Client: The target is a DUF4097 domain-containing protein from Methanosarcinales.

Target sequence: MDLSIDMSSVNCNFNMDSALLKTLEIDSSSGNVDAILIGNQSLLKEINIDMSSGAASLELSGDFPSLSTMTIESSSGNVDADLNGNYSSLSSVDIDLSSGNAFVDLSGNWGSDAQVELAASSGQITLSLPRDVGVYVDAHTSSGNIDASGFSSEGSNYVNDAYGESNVTINVKATVSSGNIQLLLVD

Starting binder: LSEDEEEELPFPVKEDDRLRLEVDPDGIVIEDVEGDEDYEMEIEFEEEDGESYVNIRVRRLEDN

Folding the sequences together gives this model.
Amino acid sequence: MDLSIDMSSVNCNFNMDSALLKTLEIDSSSGNVDAILIGNQSLLKEINIDMSSGAASLELSGDFPSLSTMTIESSSGNVDADLNGNYSSLSSVDIDLSSGNAFVDLSGNWGSDAQVELAASSGQITLSLPRDVGVYVDAHTSSGNIDASGFSSEGSNYVNDAYGESNVTINVKATVSSGNIQLLLVD
Amino acid sequence: LSEDEEEELPFPVKEDDRLRLEVDPDGIVIEDVEGDEDYEMEIEFEEEDGESYVNIRVRRLEDN
């Protein structure tokens, strides 16, 4: 099933534990979105969330063997993305905020190389990264600080201990215009 | 509420459906491609503290 949900002036609680979705698109003009996907999402290839005003929360805690791309865009509001499940094919994650904070947890199991792009114009990016999968982070802020305690430097970039040792690498580009970047290593 | 699909909840869905929901505090407009029903989409509207909520979930239908 290809599902598109367009909302205005309503908060959405979306819960999916059935394996029928192929694509999920959520567009909200005003209101919060809370999307929870669990179980074996065997057909899901793509997730797109576009927020004008309101907080977006996405939890992917199941098995996502076909998921290849995920995009979240927000003009005003926080984004909370929790990727604690199994991702065999997820290769592209793109989260773009104009005004708000991004809290992104990539602590799940990754089965392919991934490109993760996080951008914020005004706000903080907090990114939680696994210890047992190779991580490479290109982080930049024009006006703010980067906290990467527990990471090693590779040139002007940050790496974890698993980088170059694991078969899979999570490649991150994090950019903020006004605000901080916090990188965390989690178990 | 829209007269298209307001208050016709829950409704059947299937894997090859392309479904568009347009939701506001007054109701929902449903645009779909009808087919065989393996699943049921459940949609519930709530109000709490002056805010409107829509709860969306999908349930597998029992075989008969």

Consultant: Every structure and change in binding discussed here is a computed prediction, not an experimental observation.

Client: The first candidate makes R18P and R20N in the binder's first strand. R18 rests against target D2, and R20 forms a salt bridge with target D6. What happens?

Consultant: Predicted binding is about the same, so the starting binder remains the working design. Both new residues make little contact, while binder D16 gains a salt bridge to target K22, perhaps offsetting the losses.

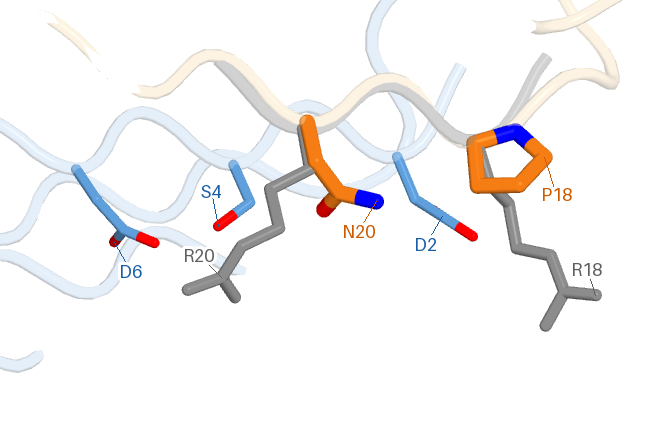
R18P and R20N beside target D2, S4 and D6, with old side chains gray, new ones orange and target residues blue. In every panel, a dashed line is a polar contact in that particular model; some don't hold up in repeat predictions, and the text doesn't count them.

Client: What about L19I with E51F? First-strand L19 lies against target M1 and L3, and fourth-strand E51 hydrogen-bonds to target N11.

Consultant: Predicted binding hardly moves, and neither is kept. Isoleucine preserves leucine's contacts. F51 only grazes target N11, suggesting that hydrogen bond is dispensable.

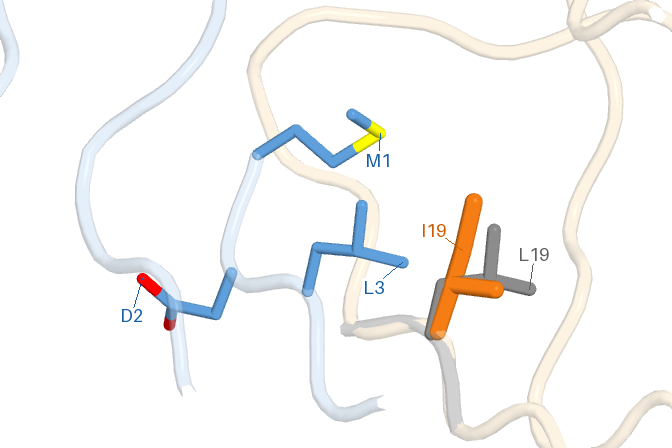
L19I beside target M1, D2 and L3.

Client: And L19I with K14S? Binder K14, in a loop, only brushes target M1 and L20.

Consultant: Predicted binding is stronger, and both enter the working design. Their own contacts are unchanged, while binder D16 gains the bridge to target K22. That bridge also appears in the first candidate without a gain, so the contacts don't settle the cause.

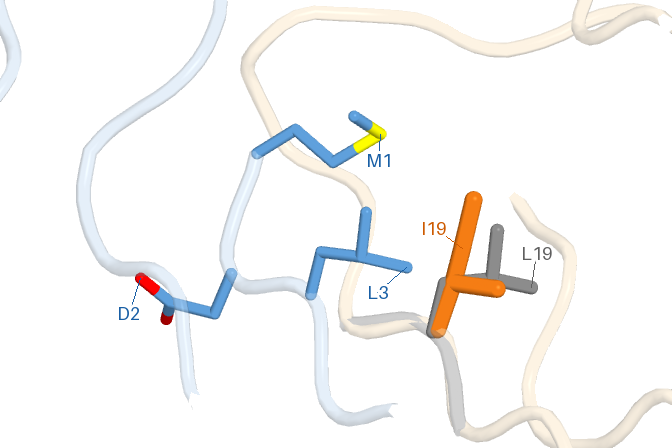
L19I with target M1, D2 and L3.

Client: What does R20N do alone, replacing the arginine paired with target D6?

Consultant: It leaves predicted binding similar, so R20 stays. Asparagine loses the salt bridge and scarcely reaches target S4. The charge pair probably contributes little, as is common when water competes for the charges.

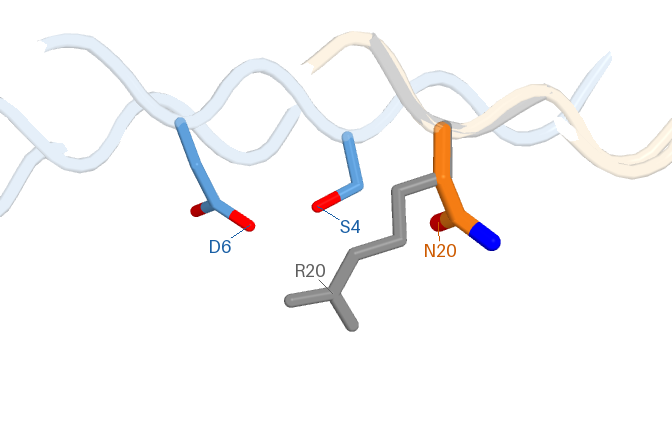
R20N near target S4 and D6.

Client: Next come L21M and Y53L. First-strand L21 contacts target L3 and I5, and fourth-strand Y53 contacts target N11.

Consultant: Predicted binding is weaker, and both are dropped. M21 keeps the same partners and L53 adds target C12, but a backbone hydrogen bond from binder S52 to target N11 disappears. That loss may matter, though neither substitution is isolated.

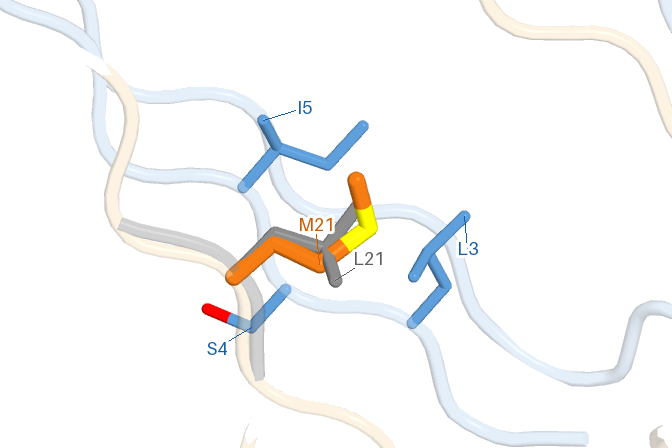
L21M beside target L3, S4 and I5.

Client: How about I19T and E22N in the first strand? I19 touches target M1 and L3, while E22 sits near the like-charged target D6.

Consultant: This pair weakens predicted binding and is set aside. N22 removes the charge repulsion, but T19 loses target M1, and binder contacts with target S18 and L20 also go. Threonine may be too small and polar for this hydrophobic patch.

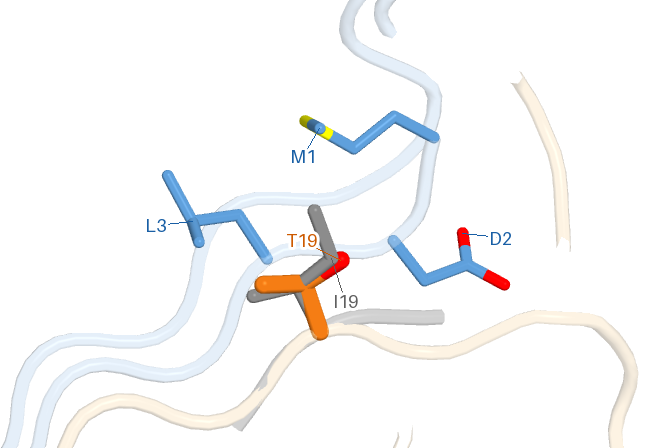
I19T near target M1, D2 and L3.

Client: Suppose the fourth strand takes V54Y and I56A. V54 nestles against target V10 and C12, I56 against target I5 and F14, and both pair with the target's backbone.

Consultant: Predicted binding is far weaker, so neither survives. No reliable bound arrangement emerges, leaving the new contacts unknown. Tyrosine could crowd a snug site, and alanine could leave a cavity.

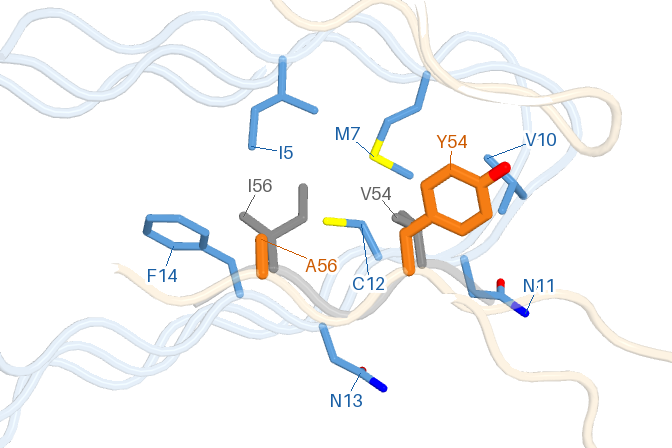
V54Y and I56A among target I5, V10, C12, F14 and their neighbors.

Client: And Y39D? This third-strand tyrosine leans on target S18 and L20.

Consultant: There is little change in predicted binding, and Y39 stays. Aspartate hydrogen-bonds to target S18 and still touches L20. Binder R57 gains a salt bridge to target D17 while other contacts with target L20 vanish, so gains and losses may cancel.

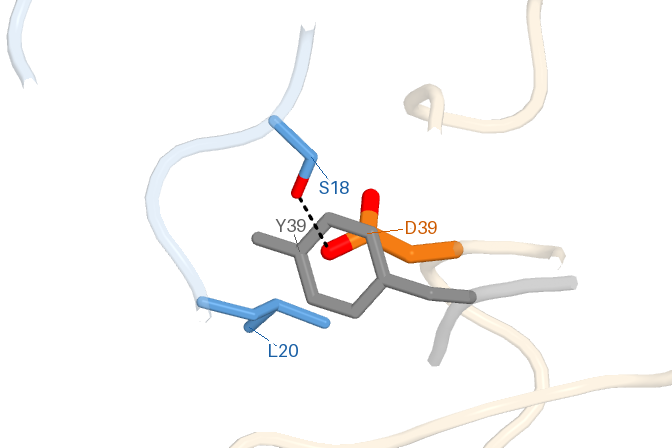
Y39D beside target S18 and L20.

Client: What about R20H with L61R? R20 bridges to target D6, while L61, in a binder loop, has no lasting target contact.

Consultant: Predicted binding comes out stronger, and the working design takes both. H20 hydrogen-bonds to target S4 and rests against D6, while R61 finds no steady partner. A compact polar ring plausibly suits this polar face of the strand, but the credit cannot be assigned to either substitution alone.

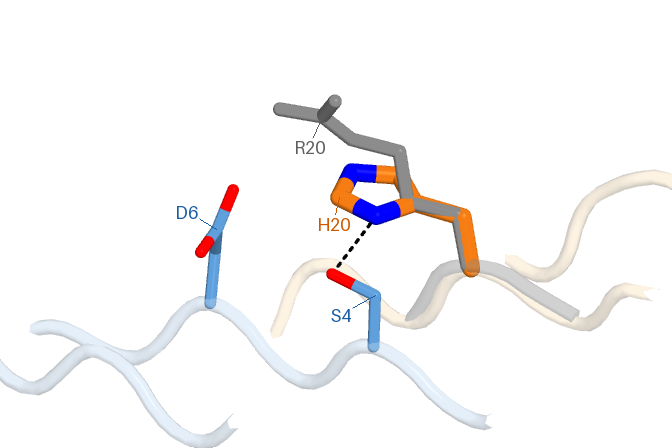
R20H with target S4 and D6.

Client: The next candidate combines I19Q and E22L. I19 covers target M1 and L3, and E22 now just skims target D6.

Consultant: Predicted binding becomes much weaker, and both are discarded. L22 contacts target D6, but Q19 loses target L3, and binder loop residues V13 and E15 let go of target M1. As with threonine, a polar residue at 19 may unsettle the hydrophobic cluster, though both candidates also alter position 22.

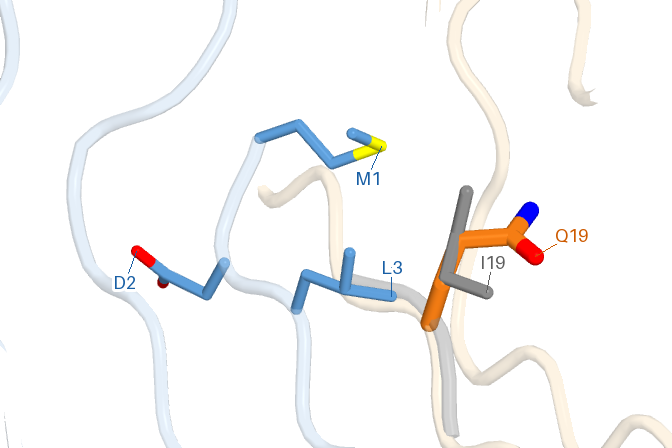
I19Q beside target M1, D2 and L3.

Client: What about Y39L and V58Y? Y39 touches target S18 and L20. Fourth-strand V58 touches target M16 and makes a backbone hydrogen bond to S18.

Consultant: The prediction is far weaker binding, so the working design stands. L39 retains only target L20, and Y58 lies against target M16 and S18 without the hydrogen bond. Other candidates lose that bond harmlessly, so tyrosine's bulk is a likelier, though unproven, cause.

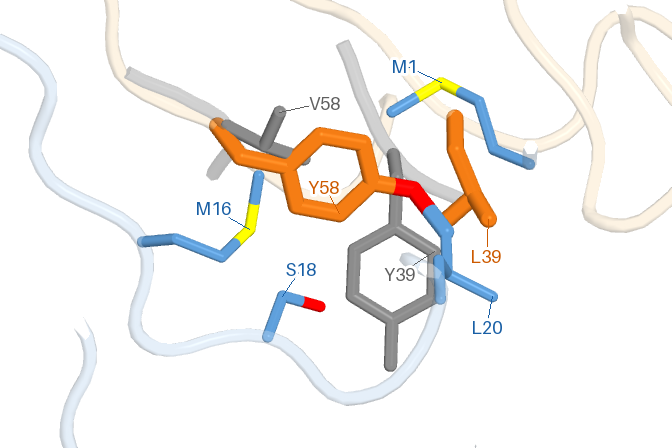
V58Y and Y39L near target M1, M16, S18 and L20.

Client: And D24I alone? This first-strand aspartate makes only glancing contact with target S8 and V10.

Consultant: Predicted binding is much weaker, and D24 stays. Isoleucine makes no closer contact, while contacts elsewhere with target S18 and L43 disappear. The local contacts don't explain so large a drop.

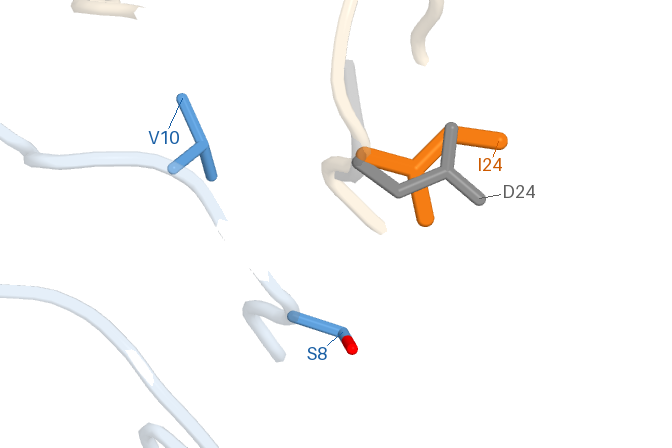
D24I near target S8 and V10.

Client: How does R18K fare, where arginine rests on target D2?

Consultant: Predicted binding holds level, and the substitution is not adopted. Lysine makes the same contact, as seems reasonable for another long, positive side chain.

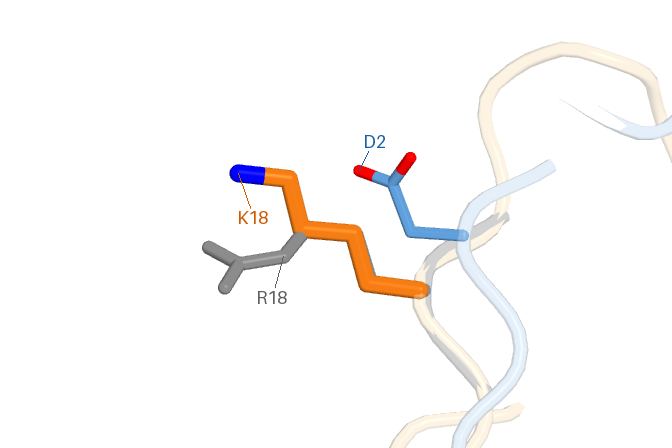
R18K beside target D2.

Client: What about D17S? This binder loop residue shares a backbone hydrogen bond with target D2.

Consultant: It gives stronger predicted binding and joins the working design. Serine keeps that bond and adds contact with target M1, although binder V58 loses its bond to target S18. A small, neutral side chain may settle more easily beside the acidic target D2.

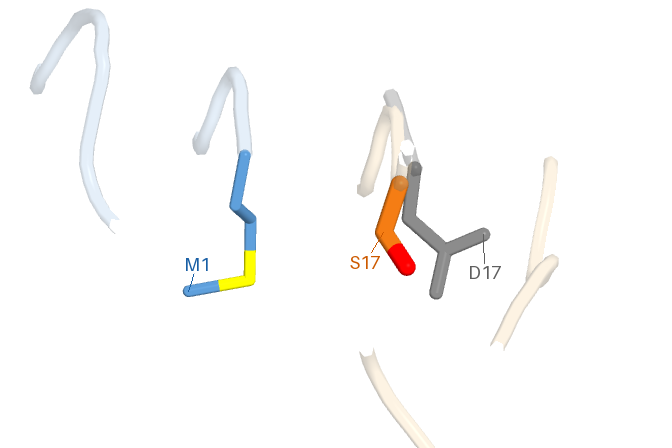
D17S beside target M1.

Client: Next are E22D and D24T. The existing residues lightly brush target D6 and S8, respectively.

Consultant: Predicted binding is essentially unchanged, so neither is retained. Both contacts remain faint. Position 24 apparently accepts polar threonine more readily than hydrophobic isoleucine.

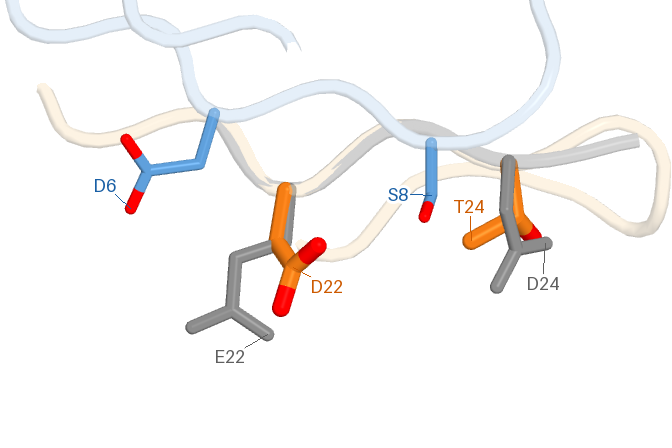
E22D and D24T near target D6 and S8.

Client: And L21M with S52Y? L21 contacts target L3 and I5, while fourth-strand S52 touches target V10 and bonds to N11 through its backbone.

Consultant: No clear shift in predicted binding follows, and both are left out. M21 loses target L3, while Y52 keeps serine's contacts, probably because they depend largely on backbone. Methionine at 21 thus seems tolerable in this setting.

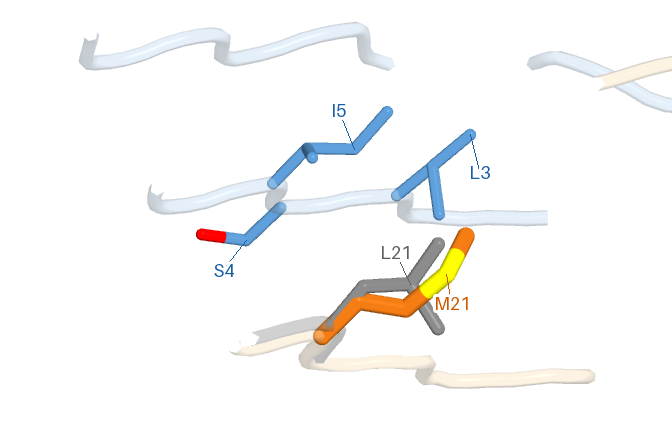
L21M with target L3, S4 and I5.

Client: What happens with S17W and P25S, both in binder loops? S17 contacts target M1 and D2, and P25 rests on target S9.

Consultant: Predicted binding turns far weaker, and neither is kept. The modelled complex is too uncertain to assign contacts. Tryptophan may not fit where serine does, or losing proline may loosen the loop after the first strand.

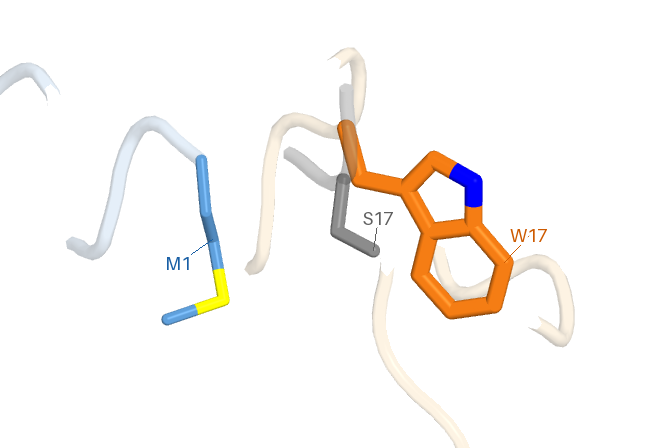
S17W near target M1.

Client: How about F45M with N55D? Third-strand F45 has no persistent target contact, and fourth-strand N55 hydrogen-bonds to target N13.

Consultant: Predicted binding stays much the same, as the working design does without them. M45 still has no steady partner, and D55 keeps the hydrogen bond, presumably because aspartate resembles asparagine in shape.

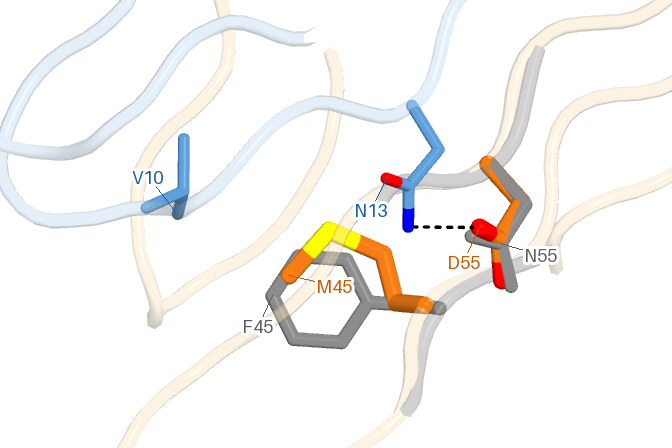
N55D and F45M with target V10 and N13.

Client: Which design is best overall?

Consultant: The one carrying K14S, D17S, L19I, R20H and L61R. Its predicted binding is far stronger than the starting binder's, and its interface is modelled with confidence.

Final binder: LSEDEEEELPFPVSEDSRIHLEVDPDGIVIEDVEGDEDYEMEIEFEEEDGESYVNIRVRRREDN

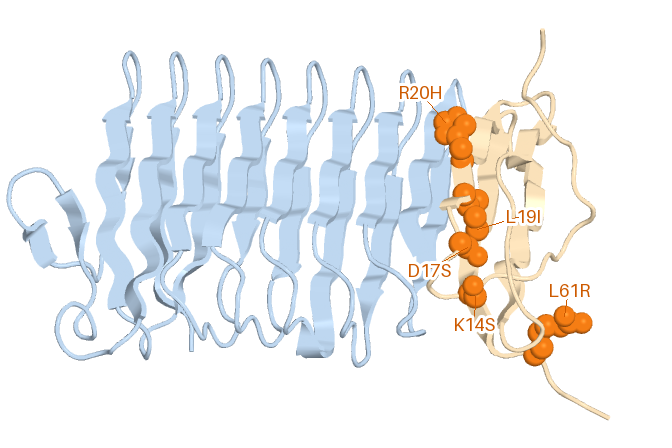
The final complex, with the target pale blue, the binder pale orange and the substituted side chains as orange spheres.

Client: So what does this target want from a binder?

Consultant: The predictions favor two binder strands pairing backbone to backbone with the target: the first along target D2 to S8, the fourth along target N11 to N15. Medium-sized hydrophobic side chains accompany that pairing. Binder I19, L21 and V23 cover target M1, L3, I5, M7 and V10, while binder V54, I56 and V58 meet target C12, F14 and M16.

Around this core, they favor a small serine at binder position 17 and a polar residue at 24. Histidine at 20 is favored together with R61, and serine at 14 together with I19. Binder positions 18, 51, 52 and 55 look more forgiving, and a salt bridge to target D6 appears optional.

The predictions argue against isoleucine at 24. On the less certain evidence of paired substitutions, they also discourage polar residues at 19, large aromatics at 17, 54 or 58, shrinking I56 and replacing P25.